# Reading a minibinder interface, one mutation at a time

The target is a START domain-containing protein from Vibrio, or possibly one domain of it: MRRLILLAALNILNTFFPAHATEPWTLYKEHGTVKVYSRITETEQMAVRAVAIVKAEPGALIALLHDEQRGPDWIANCRRLVIEARPSANERVIHVYYSAPWPVEDRDMLIDSVIHYDHQTQQLTISVRDVGGDYPLEKGYVRMENVIGQWQVIRLNQQQVQVTYQGQGSAAGHIPQWLENRLLLSSTYETFLNLASVIQEEVYQVPVETGSYSQKTEEKNR

The starting design is a minibinder of 84 residues: SSEIDKEFERKKDEIYDEVGKQMAEFSEKGMEIERKIAETGSEEEKKKLEEERDRLTDEVLAFLKKMGGKMEALKEDYAKKKAQ

A model of the two together, with the target as the first chain:
């Protein structure tokens, strides 16, 4: 009896206290509406958070993320972006190829991207998880590991949205951890500066509609 | 010829050896800075150390770009000699 009550109390406490175990977010860099933060987790891995306020529709982020040819123009160090699978209208397996400074080997990343949109709140969430273990290794690339992240888009007014990315992952290989952390922050900052510009292009201003939105737009642009 | 191939490999190894040596020094410096950041109770000292870390990161990237340039120049010279 007493142990069962204690176990129930512990479950309630875990629900209310998990946020207190993490370090606060520290500002890395900002420019205009773009802000990038870092936080060191309990396992001494770094998480990043990036925020931008831009003139765009919520659907613009989806259109941009799915534009394979545009990836190298805004994703820092991206050489190529490929959609490897389309399991459903709201899900993509995305393969990103990154260049690294010589003599560090190039990296690649495979993620499963799942879209959730709440029509009542106009909140868009895109969950990102690592699926690199399900795909053959690429010659000349080191496969990134333990990637997890989330995009969020919130409408602020008729013209503007706030875009947020939060995530972490491992570049693997023989790079000192402190250097990997700084490079992740630098690349995240550069990516969001470019994102803030590119996402405003008219071609990306499309509504969030499952299926018809992604098929018609991508086929017409081919 | 075999002599051109051997000279290329020797010069390539020299570049990798220089990179290995310098990167080891950078790693030691970075680890010491991280240790000091973790140990300091002073917010002012922490900020100065964080700025040092940023400068070291820039120094690393500049060095790797320079050595990458040397490697590309070596490859170009090798290709010219093999074409003759």

The site on the target has two main parts. One is a loop carrying Pro101, Trp102 and Pro103. The other is a helical surface bearing Trp178, Leu179, Arg182 and Leu183, with Pro176 in a loop just before it. These side chains are largely nonpolar, apart from the positively charged Arg182.

Two helices of the binder meet this site. In the starting design, binder residues Ile15, Tyr16, Val19, Met67 and Met71 gather around the target's Trp102, and Leu64 rests against Pro101. The binder's Glu34, Arg53, Asp54, Leu56, Thr57, Val60 and Leu61 face the helical surface.

All structures and effects on binding here are computed rather than measured, and reflect how a structure prediction model judges the interface. Each variant makes one mutation in the best design so far, called the reference, and is compared with it.

## 1. Met31 to Glu

Changing Met31 to Glu, in the binder's first helix, is expected to help binding. The methionine only grazes the target's Trp178, and the glutamate does the same, so the contacts do not explain the gain. A charged side chain may simply suit a position with so little packing against the target. Glu31 is carried forward into the new reference.

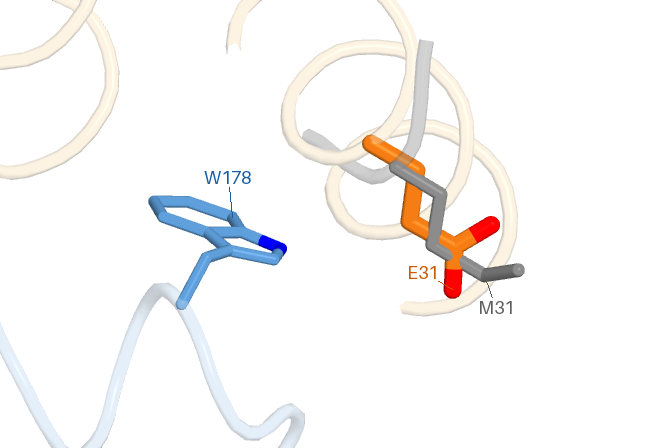
Met31 to Glu beside the target's Trp178, with the old side chain in gray, the new one in orange and the target residue in blue. Here and below, any dashes link polar atoms that lie close in one sampled model; some don't hold up in repeat predictions, and the text doesn't count them.

## 2. Asp54 to Leu

In the second helix, Asp54 to Leu is expected to hurt. The aspartate forms a salt bridge with the target's Arg182, whereas the uncharged leucine only brushes that arginine.

The binder also shifts on the target. Its Asp58 takes up a salt bridge with Arg182, its Thr57 and Val60 settle against Trp178, and its Arg53 loses contact with Arg182. The new arrangement apparently fails to make up for the original charge pair, and the reference keeps Asp54.

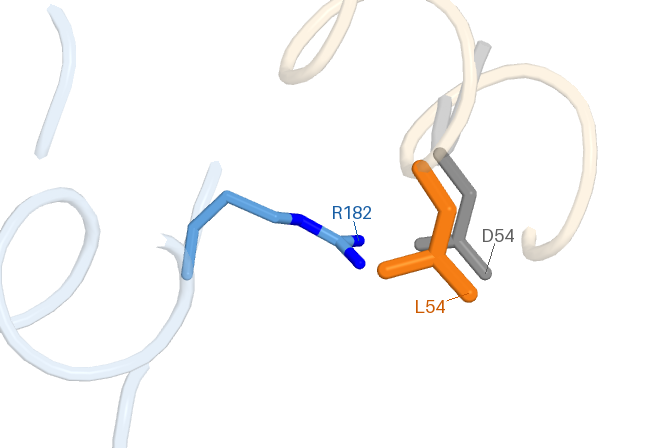
Asp54 to Leu near the target's Arg182, with the old binder laid onto the new pose.

## 3. Thr57 to Tyr

The variant with Thr57 to Tyr, also in the second helix, is expected to hurt binding badly. Threonine lies against the target's Arg182. Tyrosine keeps that contact and reaches Trp178 as well, but the binder's Glu34 loses its own contact with Trp178.

A plausible reading is that the aromatic ring is too bulky here and disturbs the packing around the tryptophan. A side chain that touches more of the target does not necessarily improve the interface as a whole. Thr57 stays.

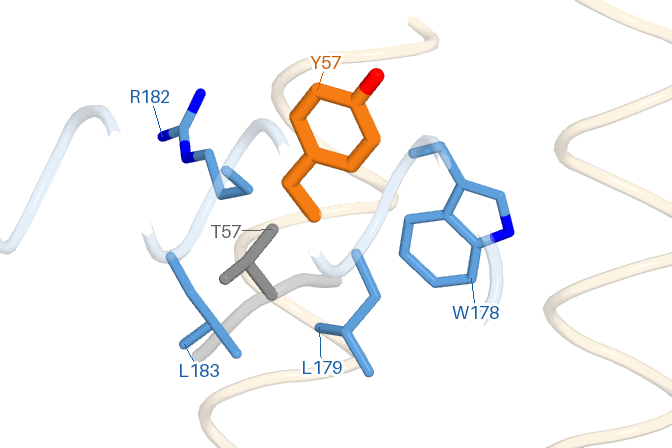
Thr57 to Tyr among the target's Trp178, Leu179, Arg182 and Leu183.

## 4. Ser27 to Asp

Ser27 to Asp, in the first helix, is expected to help. Serine sits against the target's Pro176, and aspartate preserves this contact while adding a hydrogen bond to Trp178.

Although tryptophan is mostly nonpolar, its ring NH can donate a hydrogen bond, and a carboxylate is a good acceptor. Aspartate also reaches a little farther than serine. The added bond is the likely source of the gain, and the reference now carries Asp27 along with Glu31.

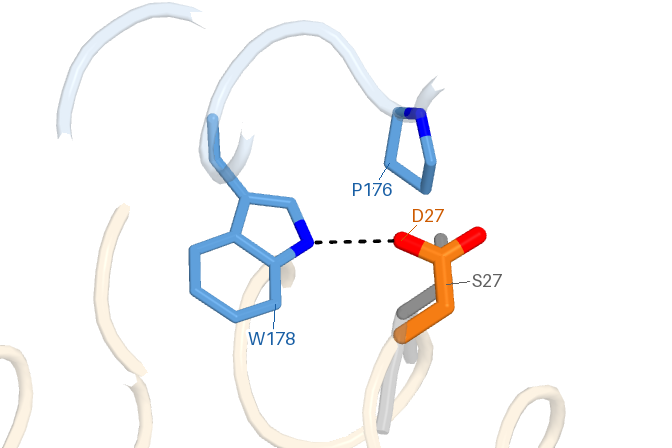
Ser27 to Asp with the target's Pro176 and Trp178.

## 5. Leu56 to Arg

Mutating Leu56 to Arg in the second helix is expected to hurt severely. Leucine lies against the target's Trp178, a natural pairing of a hydrocarbon side chain with an aromatic ring. With arginine, the binder cannot be placed reliably on the target, so there are no new contacts to interpret. Putting a long, charged side chain in place of that nonpolar packing probably accounts for the loss. The mutation is dropped.

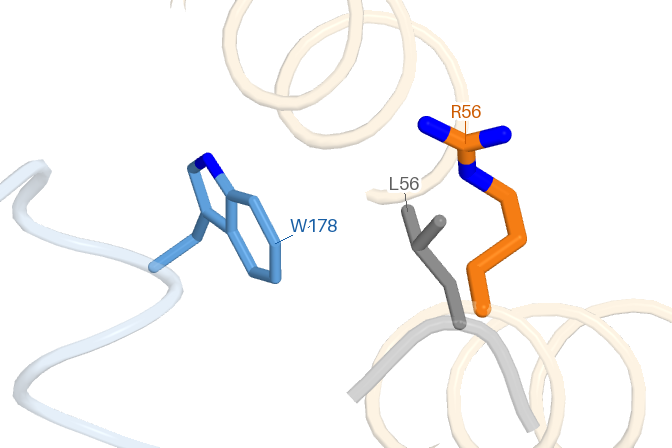
Leu56 to Arg next to the target's Trp178.

## 6. Asp54 to Ala

At position 54 again, Asp54 to Ala is expected to hurt a great deal. The salt bridge to the target's Arg182 disappears, and the small alanine makes no consistent contact with the target. Elsewhere, the binder's Val60 gains contact with Trp178 while its Leu64 comes away from Pro101.

Both leucine and alanine remove the negative charge here, and both fare worse, which suggests that the salt bridge matters. The leucine variant may suffer less because Asp58 supplies a substitute. Asp54 is retained.

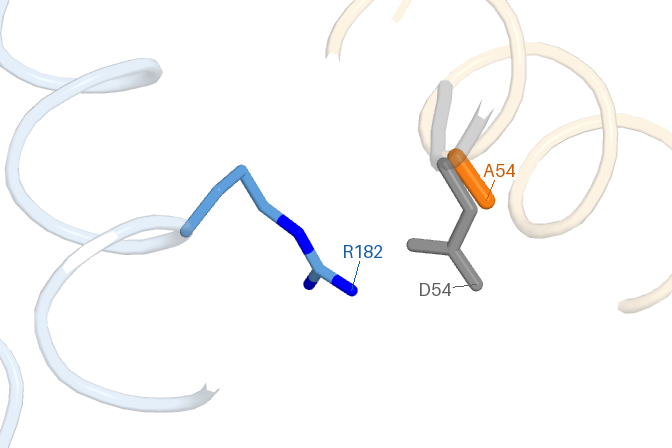
Asp54 to Ala opposite the target's Arg182.

## 7. Thr57 to His

Thr57 to His is expected to hurt binding sharply. In the current reference, the threonine lightly touches the target's Trp178, Leu179, Arg182 and Leu183. The histidine variant yields no trustworthy bound arrangement, so its contacts are unknown.

Taken with the tyrosine result, this suggests that position 57 sits close to the target's helix, with room for a small side chain but not for a ring. The reference is unchanged.

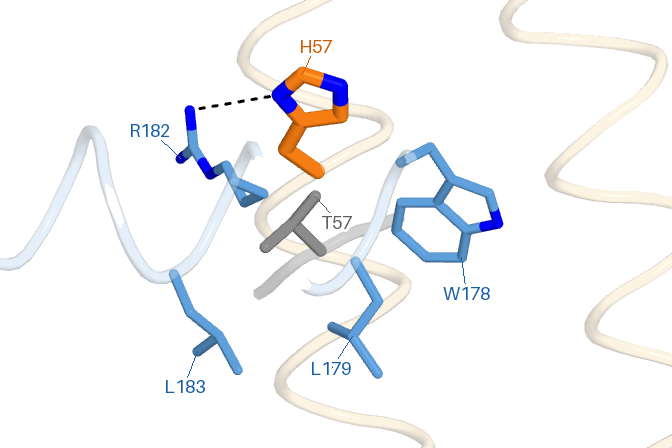
Thr57 to His, shown with Trp178, Leu179, Arg182 and Leu183 of the target.

## 8. Glu31 to Asp

Shortening Glu31 to Asp is expected to hurt. In the present reference, which includes Asp27, the glutamate packs against the target's Trp178 more fully than when it first appears. Aspartate only just reaches that residue.

The two acids share a charge and differ by one methylene group, so the loss probably comes from reach. A negative charge alone does not seem to be enough at this position, and Glu31 remains.

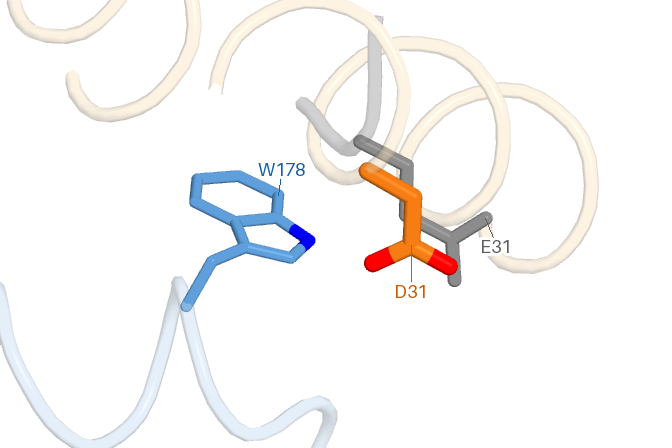
Glu31 to Asp alongside the target's Trp178.

## 9. Leu56 to Gln

The mutation Leu56 to Gln is expected to hurt binding. Glutamine gives up leucine's packing against the target's Trp178 and forms a hydrogen bond to Arg182 instead.

Other binder residues change partners too. Glu34 leaves Trp178 for a salt bridge with Arg182, and Asp27 loses its contact with Pro176. Arg53 now touches the target's Tyr28 and makes a backbone hydrogen bond with Arg182, and the two positive charges are no longer close.

These new polar interactions look attractive, yet they apparently do not repay the lost packing. Both replacements tried at position 56 point to a need for a nonpolar side chain, and the reference keeps its leucine.

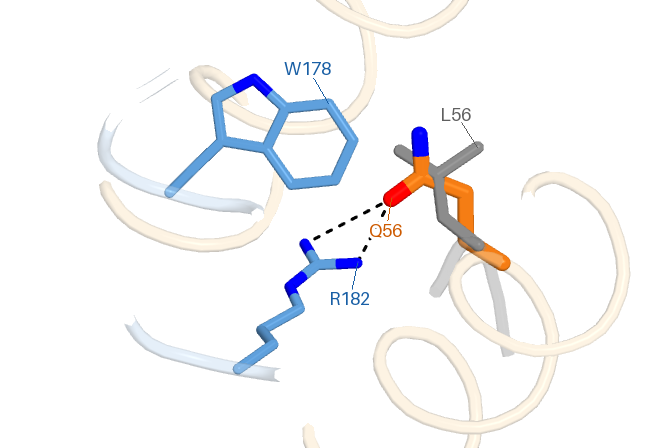
Leu56 to Gln with the target's Trp178 and Arg182.

## 10. Asp27 to Asn

Changing Asp27 to Asn is expected to leave binding about the same. Like aspartate, asparagine rests against the target's Pro176 and forms a hydrogen bond with Trp178.

The two side chains are close in size and each offers an oxygen acceptor, but asparagine is neutral. The comparison suggests that the hydrogen bond matters more here than the charge. With no clear gain, the reference stays with Asp27.

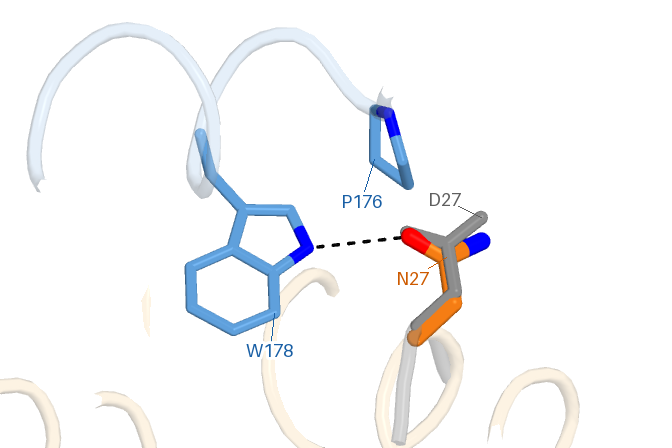
Asp27 to Asn beside Pro176 and Trp178 of the target.

## 11. Asp27 to Leu

At the same position, Asp27 to Leu is expected to hurt greatly. Leucine still meets the target's Pro176, but its side chain cannot form the hydrogen bond to Trp178. The binder's Arg53 and Val60 gain contact with Trp178, while Arg53 stops packing against Arg182 and Leu64 loses Pro101.

Serine and leucine both lack the hydrogen bond and both fall below aspartate, while asparagine keeps it and holds level. This pattern supports a role for the bond, though leucine's nonpolar bulk may add to the damage. Asp27 is kept.

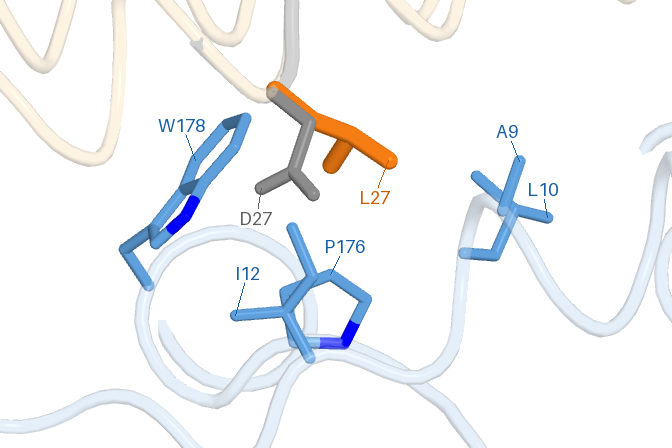
Asp27 to Leu with target residues including Pro176 and Trp178, the old binder laid onto the new pose.

## 12. Arg53 to Asp

Arg53 to Asp, a charge reversal in the second helix, is expected to hurt. The binder's arginine packs against the target's Arg182, which brings two positive charges close together. Aspartate removes that pairing and still touches Arg182, and the binder's Glu50 gains a backbone hydrogen bond with the same target residue.

On charge alone this should be favorable, and the contacts do not explain the loss. Aspartate's low helix propensity may contribute, as may its place beside the already negative Asp54. The variant is set aside.

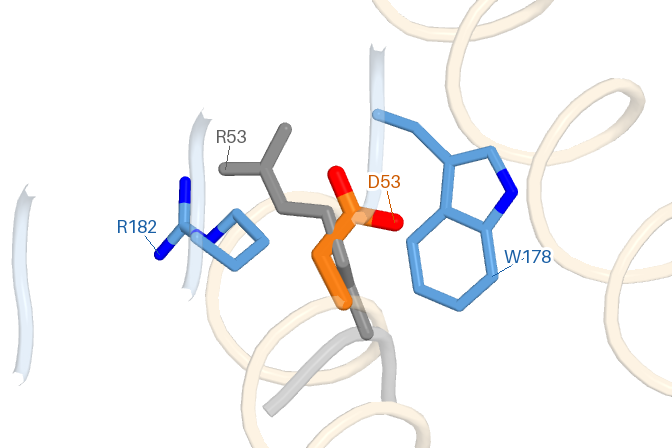
Arg53 to Asp near the target's Trp178 and Arg182.

## 13. Arg53 to Val

Mutating Arg53 to Val is expected to help binding. Valine keeps the contact with the target's Arg182, removes the neighboring positive charge and adds packing against Trp178.

Since aspartate also removes the like charge and fares worse, relief of repulsion is unlikely to be the whole explanation. The position seems to suit a compact nonpolar group, which can lie against both the tryptophan and the hydrocarbon part of the arginine. Val53 joins Asp27 and Glu31 in the reference.

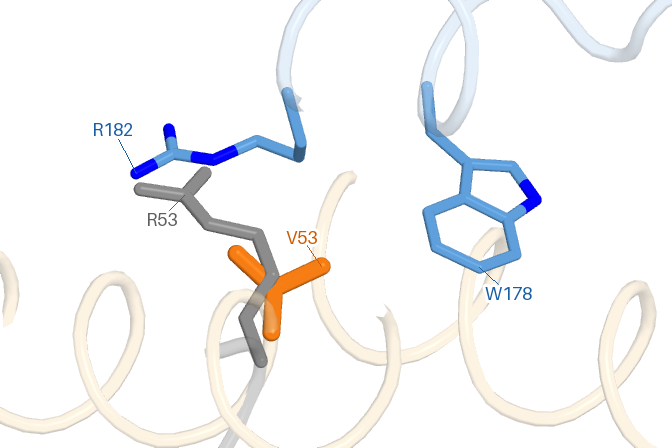
Arg53 to Val with Trp178 and Arg182 of the target.

## 14. Met67 to Ala

Farther along the second helix, Met67 to Ala is expected to make little difference. Methionine lies against the target's Trp102, and alanine still does despite its much smaller size. The binder's Ile15, Tyr16, Val19 and Met71 also surround that tryptophan, which may be why the long side chain is dispensable. The reference retains Met67.

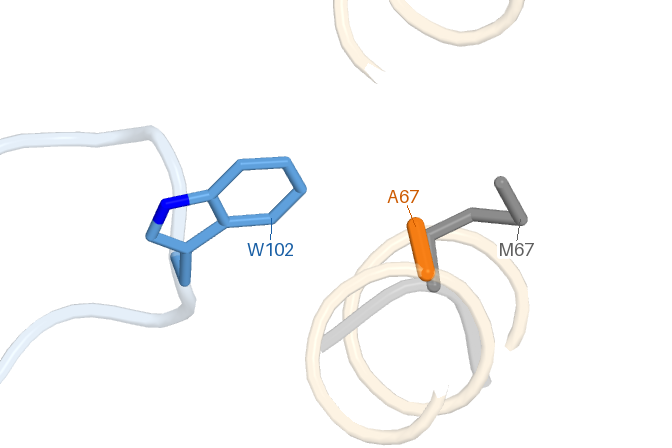
Met67 to Ala beside the target's Trp102.

## 15. Leu61 to Phe

Enlarging Leu61 to Phe, in the second helix, is expected to hurt. Leucine packs against the target's Leu183. Phenylalanine keeps that contact and extends to Pro101, and the binder's Glu34 gains a salt bridge with Arg182.

No contact is lost, so the contacts alone do not account for the result. The larger, more rigid ring may fit less comfortably between the target's loop and helix. Leu61 stays.

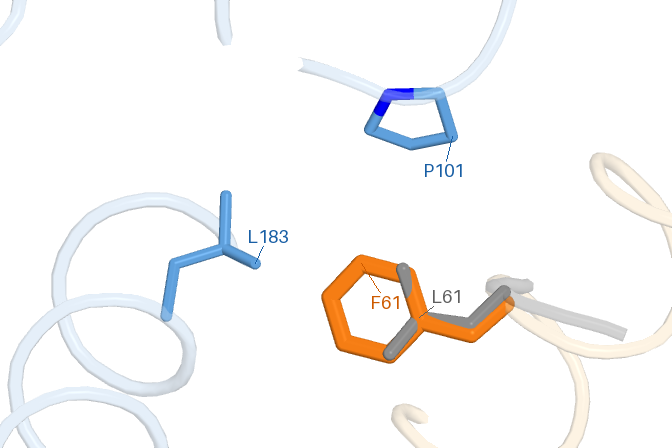
Leu61 to Phe with the target's Pro101 and Leu183.

## The resulting design

The best design overall combines Ser27 to Asp, Met31 to Glu and Arg53 to Val: SSEIDKEFERKKDEIYDEVGKQMAEFDEKGEEIERKIAETGSEEEKKKLEEEVDRLTDEVLAFLKKMGGKMEALKEDYAKKKAQ

It is predicted to bind far better than the starting design, and its interface is modelled with confidence. All three new side chains contact the target's Trp178.

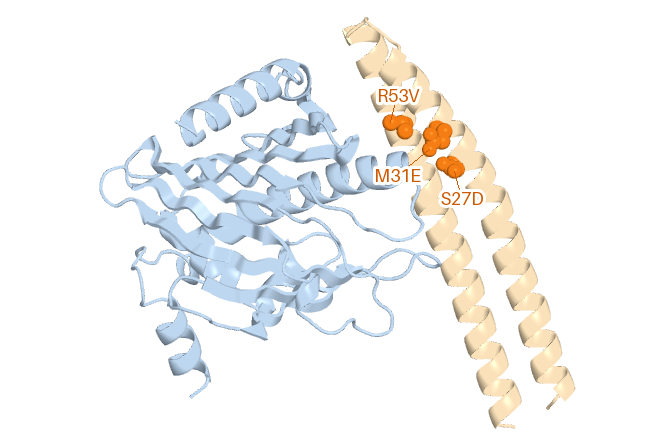
The whole final complex, with the target in pale blue, the binder in pale orange and the side chains that differ from the start as orange spheres.

## What this target wants from a binder

The predictions favor a binder that surrounds the target's Trp178 with both packing and a hydrogen bond. Binder position 27 does best with an acceptor, either Asp or Asn, and position 31 prefers Glu to Met or the shorter Asp. Val53 and Leu56 supply nonpolar packing, and Glu34 also lies against the tryptophan. At the target's Arg182, the favored arrangement is a salt bridge from Asp54 with the small Thr57 alongside.

The rest of the modelled interface is largely hydrophobic. The binder's Val60, Leu61 and Leu64 meet the target's Leu179, Leu183 and Pro101, respectively. Its Ile15, Tyr16, Val19, Met67 and Met71 enclose Trp102, though of this cluster only position 67 is tested, and it tolerates alanine.

The predictions disfavor removing the acid at binder position 54, placing a polar or charged side chain at 56, and introducing rings at 57 or 61. They also go against Leu at 27 and Asp at 53. Overall, they favor side chains whose size and chemistry match the local surface over those that simply touch more of the target.